The binder covered a surface of the UPF0250 protein CMP96_02780, from Gammaproteobacteria, made up of an N-terminal loop, several strands and one face of a helix. The binder was a 115-residue nanobody, numbered sequentially rather than by an antibody scheme. All structures and binding outcomes were computational estimates, and none was measured.

Target sequence: MQQPPTIEFPCEYPIKVIGIASTEFRQSVVRILKSFDERLSDQAIAVQPSAKGNYESIKVTLTATSESMLVKLFAELKTLPDLKMVL

Starting binder sequence: QVQLVESGGGLVQAGGSLRLSCAASGFTVSITNMAWYRQAPGKEREWVAAIIVIVRTTKYADSVKGRFTISRDNAKNTVYLQMNSLKPEDTAVYYCYVLLRYDYWGQGTQVTVSA

A model of the two together, with the target as the first chain:
């Protein structure tokens, strides 16, 4: 009997947040990420602007404790008006 | 060793269709977010489509919404991009992408849409 693999928690979960570049957007994303992983430091968060600076990506690896944690995180990020994508 | 290999690109007339494949190894597609990007000549690489596993959804850039469909075959560890109603503006190199410990990109597959 074979079952498809599932995500096993806790795990290190890499995440990429893409949106319209602004200080407000970046600060909102960082605040949300830190509320889900209190051990995150600013040094662990990598920000990469686009070549023309119109959007940016914010990359981090979180310690994900459950599927529900990730679902809530994605839901909170989707409330941001400048959000384009979360991976 | 993580590897992404795109295939299925080619020359097609406007209005036509292509299906791109991204064969993945070194990780399990069924539990991993996957995306397609593209880069047209002289332009920056742009996001096109994504599968987001944990929330069981797909997302598309506005420019391709309704025309492109991202999907996967977990048994083959492969992600697809079905591209319909192709336009000359869709001409680009298409890249498969995954974020794990690092960003991983395939080598790309050229799509050329002639008028």
């Amino acid at each position: 009997m074979q079952q498809p693999p599932t995500i096993e928690f806790p795990c290190e979960y890499p995440i990429k947040v893409i949106g319209i570049a602004s200080t407000e957007f970046r600060q909102s994303v960082v605040r949300i990420l830190k509320s889900f992983d209190e051990r995150l430091s600013d040094q662990a968060i990598a920000v990469q602007p686009s070549a023309k600076g119109n959007y940016e990506s914010i990359k981090v690896t979180l310690t994900a404790t459950s599927e529900s944690m990730l679902v809530k995180l994605f839901a909170e990020l989707k409330t941001l008006p400048d959000l384009k994508m979360v991976l | 060793q993580v590897q992404l290999v795109e295939s299925g690109g080619g020359l097609v007339q406007a209005g036509g269709s292509l299906r791109l494949s991204c064969a993945a190894s070194g990780f399990t597609v069924s539990i991993t977010n996957m995306a397609w990007y593209r880069q047209a000549p002289g332009k920056e690489r742009e996001w096109v489509a994504a599968i987001i596993v944990i929330v069981r959804t797909t997302k598309y850039a506005d420019s391709v919404k309704g025309r492109f469909t991202i999907s996967r075959d977990n048994a083959k560890n492969t992600v697809y991009l079905q591209m319909n109603s192709l336009k000359p503006e869709d001409t680009a190199v298409y890249y498969c992408y995954v974020l794990l410990r690092y960003d991983y990109w395939g080598q790309g597959t050229q799509v050329t849409v002639s008028a």

The starting binder served as the initial baseline. Below, target residues are labelled as such, and all others belong to the binder.

The first design had leucine in place of Ala50, a CDR2 residue resting against target Met85. In this variant, predicted recognition of the target was far poorer than in the baseline. No reliable binding arrangement emerged, so the cause was unclear, and the change was dropped.

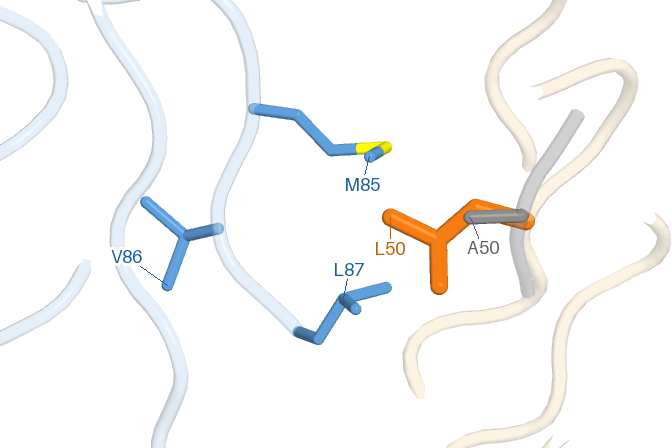
Leucine in place of Ala50 near target Met85, Val86 and Leu87, with the old side chain gray, the new one orange and target residues blue. Throughout, dashed lines are the polar contacts of just the one model drawn; the text goes by what most predictions agree on, which may be fewer bonds.

The next design had methionine in place of Ile52, which contacted target Phe74 from CDR2, and valine in place of Leu100, which grazed target Pro14 from CDR3. The pair likely made a looser binder than the baseline and was discarded. The complex could not be modelled with confidence, leaving the role of each change unknown.

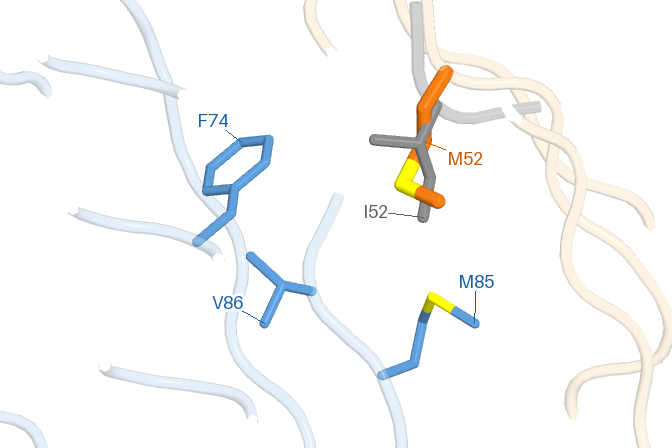
Methionine in place of Ile52, beside target Phe74, Met85 and Val86.

Serine in place of Thr28, a CDR1 residue just reaching target Pro5, was combined with threonine in place of Ile54, which lay against the target helix at Glu67, Leu70 and Phe74. If tested, this design would be expected to trail the baseline, and it was not kept. Its placement was uncertain, but a smaller, polar residue at 54 may have suited the largely nonpolar helix face poorly.

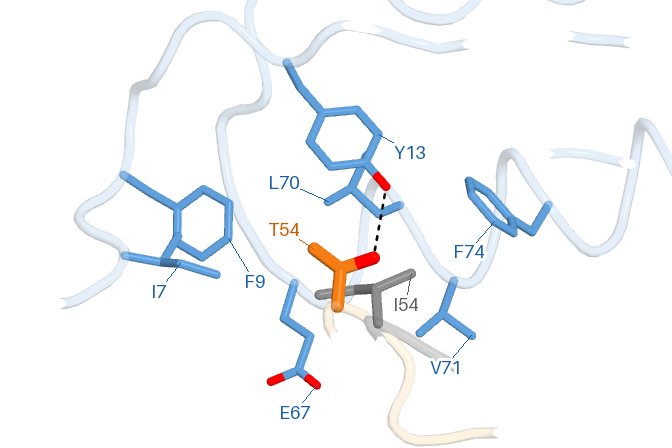
Threonine in place of Ile54, with target Glu67, Leu70, Phe74 and their neighbours.

Phenylalanine in place of Thr28, at the edge of target Pro5, was paired with leucine in place of Val55, a CDR2 residue touching target Val71 and Phe74. Computationally, this binder compared favorably with the baseline and replaced it. Phe28 lay firmly against the proline, while Leu55 kept both helix contacts. Ser30 gained a hydrogen bond to the backbone of target Pro5, framework Asn74 reached target Pro4, and Ile52 reached target Leu87. Aromatic rings stack well on proline, so a better seated target loop was a plausible explanation, although the two changes were not separated.

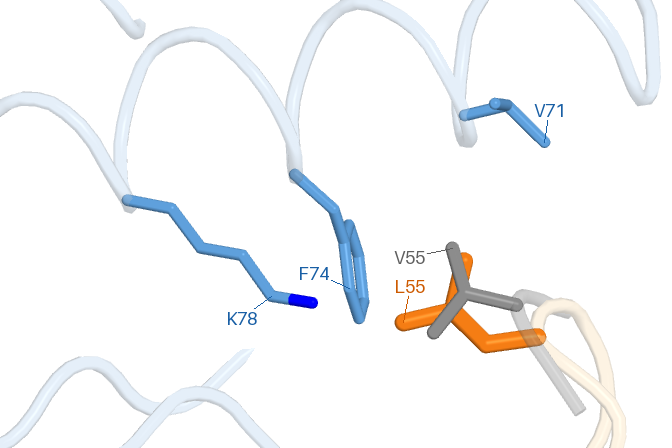
Leucine in place of Val55, beside target Val71, Phe74 and Lys78.

In CDR3, isoleucine was put in place of Tyr97, which contacted target Lys16 and Leu87, and threonine in place of Leu99, which spanned target Pro14, Ile15, Lys16 and Lys59. Per the model, this probably lowered affinity, and the baseline stood. Ile97 made no consistent contact, and Thr99 touched only target Lys16. New polar links, from Glu44 to target Ser50 and from Asp103 to target Lys16, apparently did not compensate for the reduced coverage of the strands.

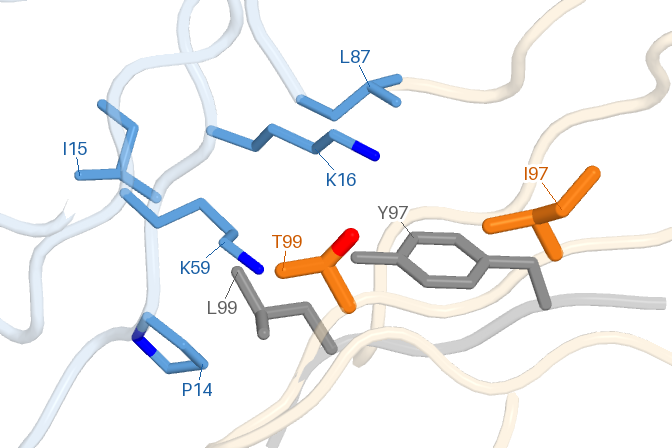
Isoleucine in place of Tyr97 and threonine in place of Leu99, with target Pro14, Ile15, Lys16, Lys59 and Leu87.

Another design had phenylalanine in place of Leu99, over the same strand patch, and serine in place of Arg101, which had no stable partner. Predicted recognition improved over the baseline, and both changes were carried forward. Phe99 retained all of the leucine's partners, Ser101 hydrogen-bonded to target Thr61, and Asp103 added a salt bridge to target Lys16, while Glu44 lost a hydrogen bond to the backbone of target Ala51. The ring may have covered the lysines' aliphatic stems more fully, and removing a positive charge near them may also have helped.

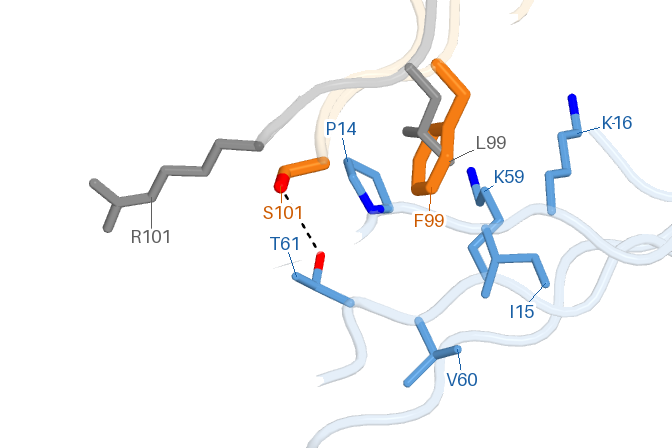
Phenylalanine in place of Leu99 and serine in place of Arg101, with target Pro14, Ile15, Lys16, Lys59 and Thr61.

Serine was then placed at Asn33, a CDR1 residue that hydrogen-bonded to target Tyr13 and touched target Leu87. This likely loosened binding relative to the baseline and was not adopted. Ser33 kept the leucine contact but lost the hydrogen bond, probably because it was too short to reach the tyrosine.

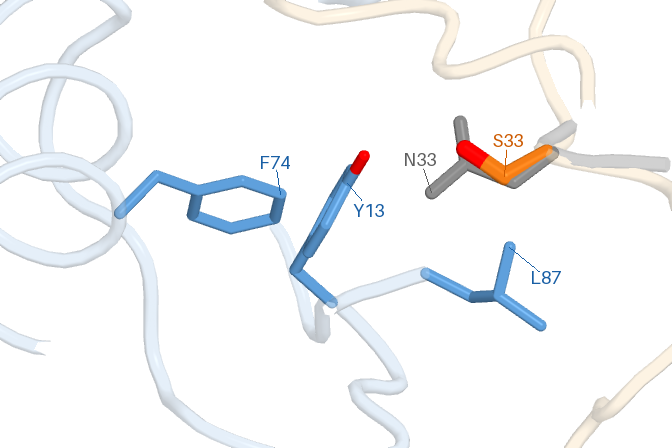
Serine in place of Asn33, near target Tyr13, Phe74 and Leu87.

Leucine in place of Ala50 was examined again, the alanine now only brushing target Leu87. In a test, this design would be expected to come out ahead, and it became the baseline. Leu50 contacted both target Met85 and Leu87, suggesting that it filled a hydrophobic gap. Packing was lost between Ile54 and target Phe74, Lys59 and target Met85, and Tyr97 and target Lys16. The contrast with the first design implied that the intervening changes mattered, though the contacts did not show how.

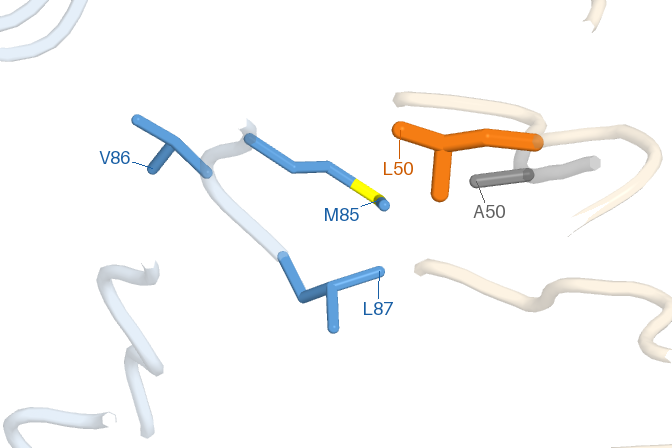
Leucine in place of Ala50 on the updated binder, beside target Met85, Val86 and Leu87.

Arginine in place of Ile31, which lay along target Pro5, Thr6 and Ile7 from CDR1, accompanied valine in place of Leu55, the partner of target Val71 and Phe74. Computationally, this binder compared very unfavorably with the baseline and was set aside. Arg31 kept the loop contacts and added a hydrogen bond to the backbone of target Thr6, but Val55 missed target Phe74. Either the lost helix contact or a charge on the mostly nonpolar loop could have been responsible.

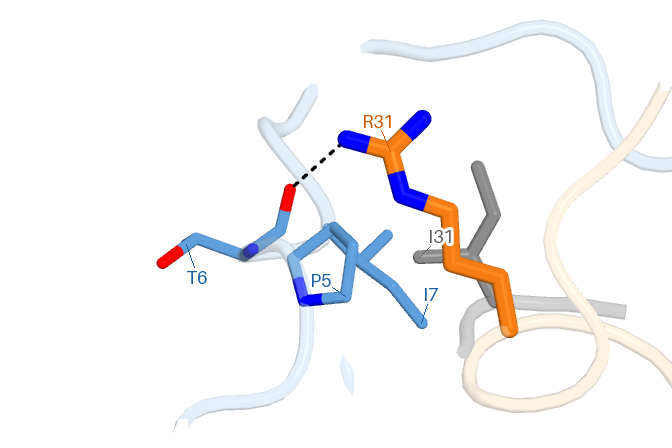
Arginine in place of Ile31, along target Pro5, Thr6 and Ile7.

Aspartate was introduced in place of both Phe28, on target Pro5, and Ile54, now against target Ile7, Glu67 and Leu70. Per the model, affinity probably fell sharply, and neither change was retained. No dependable complex was obtained. Both changes put charge at hydrophobic contacts, and Asp54 might also have been repelled by target Glu67.

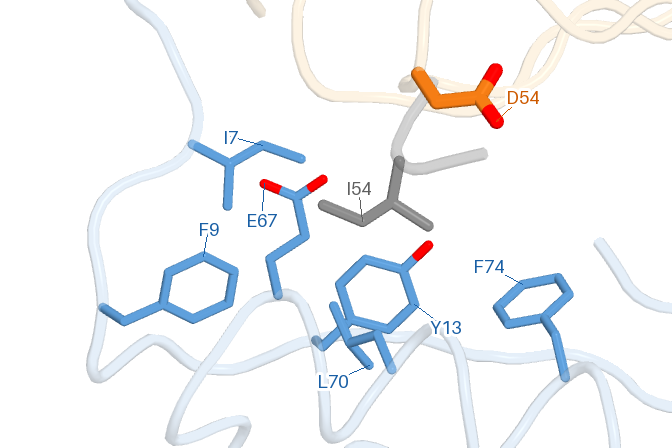
Aspartate in place of Ile54, overlaid on the earlier design's pose near target Ile7, Glu67 and Leu70.

The following design had leucine in place of Ser30, which hydrogen-bonded to the backbone of target Pro5, and valine in place of Ile31, which contacted target Pro5, Thr6 and Ile7. Its predicted recognition was much poorer, so the baseline remained. Leu30 touched target Pro4, which Asn74 no longer did, but could not supply the serine's hydrogen bond, and Val31 lost target Pro5. Together, these losses probably weakened the hold on the loop.

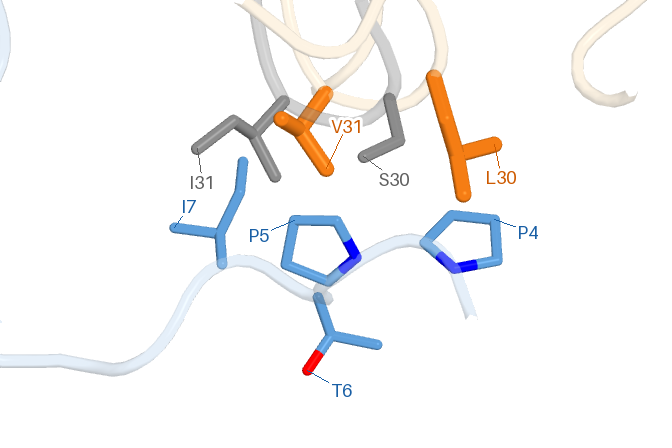
Leucine in place of Ser30 and valine in place of Ile31, with target Pro4, Pro5, Thr6 and Ile7.

Threonine in place of Phe28, on target Pro5, and leucine in place of Phe99, on the strand patch, restored two starting residues. This likely made a far looser binder than the baseline and was not pursued. The model gave no trustworthy arrangement, but the result was consistent with a need for at least one of the rings.

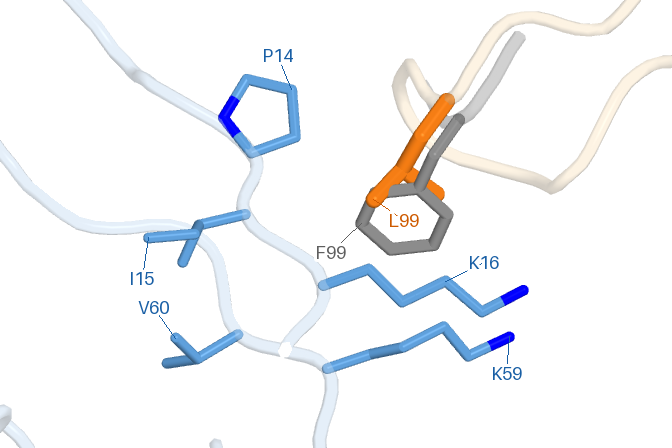
Leucine in place of Phe99, with target Pro14, Ile15, Lys16 and Lys59.

Serine in place of Arg56, a CDR2 residue forming a salt bridge with target Glu67, was combined with glycine in place of Phe99, over the strands. If tested, this design should fall far behind the baseline, which was kept. The binding geometry was unresolved, but removing both a charge pair and a broad nonpolar contact was a plausible cause.

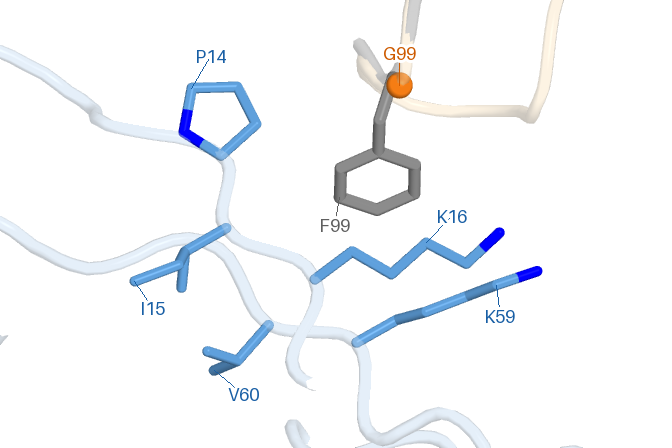
Glycine in place of Phe99, overlaid on the earlier design's pose near target Pro14, Ile15, Lys16 and Lys59.

Leucine in place of Phe28, on target Pro5, was paired with glutamate in place of Asp103, which formed salt bridges with target Lys16 and Lys59. Computed binding was much less favorable than for the baseline, and the pair was dropped. Glutamate preserved the charge while lengthening the side chain, but without a credible complex neither change could be blamed.

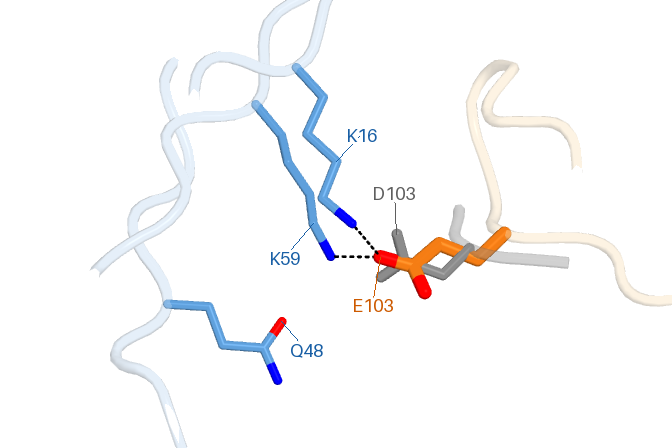
Glutamate in place of Asp103, near target Lys16, Gln48 and Lys59.

Tryptophan in place of Asn33, the partner of target Tyr13 and Leu87, came with methionine in place of Ile54, which touched target Ile7, Glu67 and Leu70. Per the model, this probably reduced affinity greatly, and the baseline was unchanged. The binder could not be positioned reliably. The bulky indole may have crowded a compact polar site, though the methionine could also have contributed.

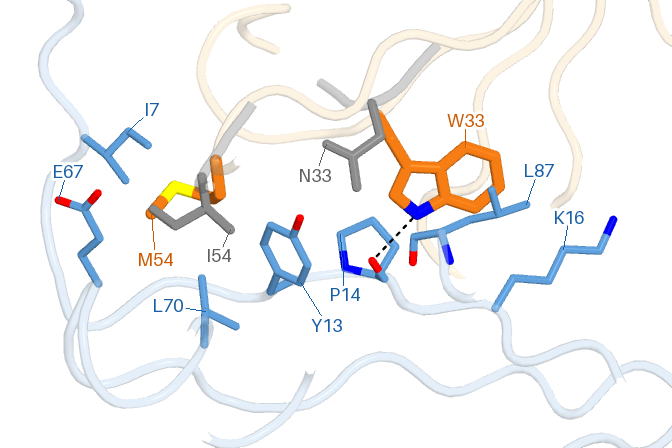
Tryptophan in place of Asn33 and methionine in place of Ile54, with target Ile7, Tyr13, Glu67, Leu70 and Leu87.

Leucine in place of Phe28, the residue covering target Pro5, was then examined alone. Predicted recognition was far below that of the baseline, and phenylalanine stayed. Leu28 still touched the proline, but Ile31 no longer did, and Ser101 lost its hydrogen bond to target Thr61. This suggested that the ring steadied the wider interface in a way that hydrophobicity alone did not. It also meant that the earlier result with Glu103 said little about glutamate.

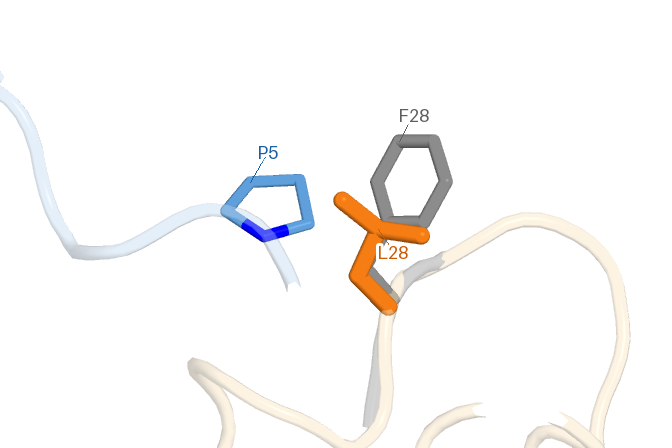
Leucine in place of Phe28, beside target Pro5.

Arginine in place of Ser30, the hydrogen-bond partner of target Pro5, was combined with valine in place of Leu50, which contacted target Met85 and Leu87. These changes likely made a much looser binder and were not kept. Val50 retained both partners, and Tyr97 regained packing on target Lys16. However, Arg30 touched target Pro4 without the serine's hydrogen bond, Asn74 lost that proline, and Glu44 lost a salt bridge to target Lys52. Disruption at position 30 was a plausible cause, but the smaller valine could not be excluded.

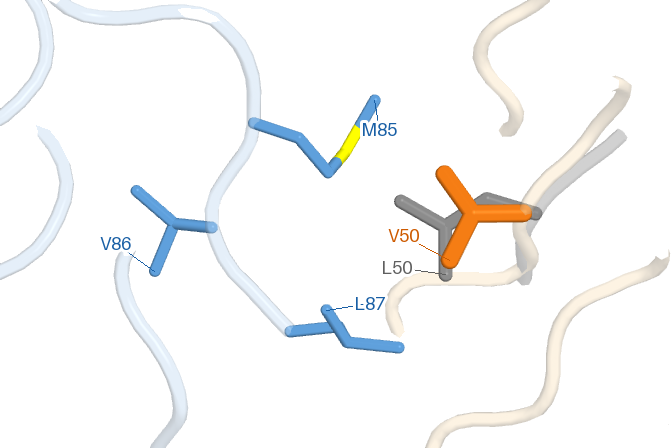
Valine in place of Leu50, beside target Met85, Val86 and Leu87.

The best design overall was the eighth, carrying Phe28, Leu50, Leu55, Phe99 and Ser101. Its interface was modelled with confidence, and it was predicted to bind far better than the starting nanobody.

Final binder sequence: QVQLVESGGGLVQAGGSLRLSCAASGFFVSITNMAWYRQAPGKEREWVALIIVILRTTKYADSVKGRFTISRDNAKNTVYLQMNSLKPEDTAVYYCYVFLSYDYWGQGTQVTVSA

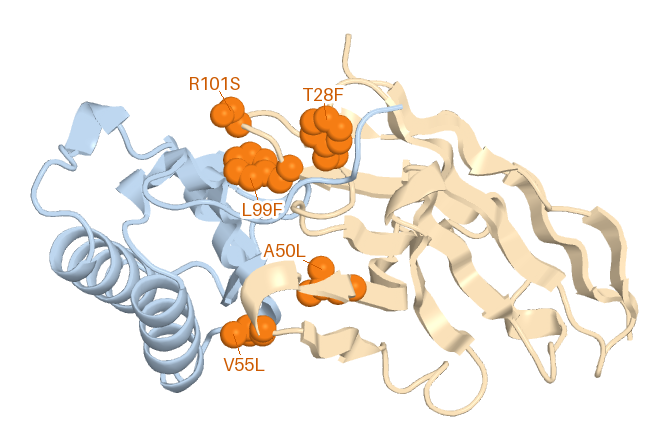
The final complex, with the target pale blue, the binder pale orange and side chains differing from the start as orange spheres.

For this target, the predictions favored an aromatic ring at binder position 28, a small hydrogen-bonding residue at 30 and isoleucine at 31 along the N-terminal loop. Against the helix, they favored aliphatic residues at 52, 54 and 55, with Arg56 opposite target Glu67. On the strands, they favored Asn33 for target Tyr13, Tyr97 and Phe99 for broad coverage, Ser101 for target Thr61, and Asp103 for target Lys16 and Lys59. Leucine at 50 suited target Met85 and Leu87, but only once other changes were in place. The predictions disfavored designs that put polar or charged residues on nonpolar patches, removed the aromatic rings, or gave up the hydrogen bonds at 30 and 33. Apart from positions 28, 33 and 50, these preferences rested on paired changes and modelled contacts, and were correspondingly less certain.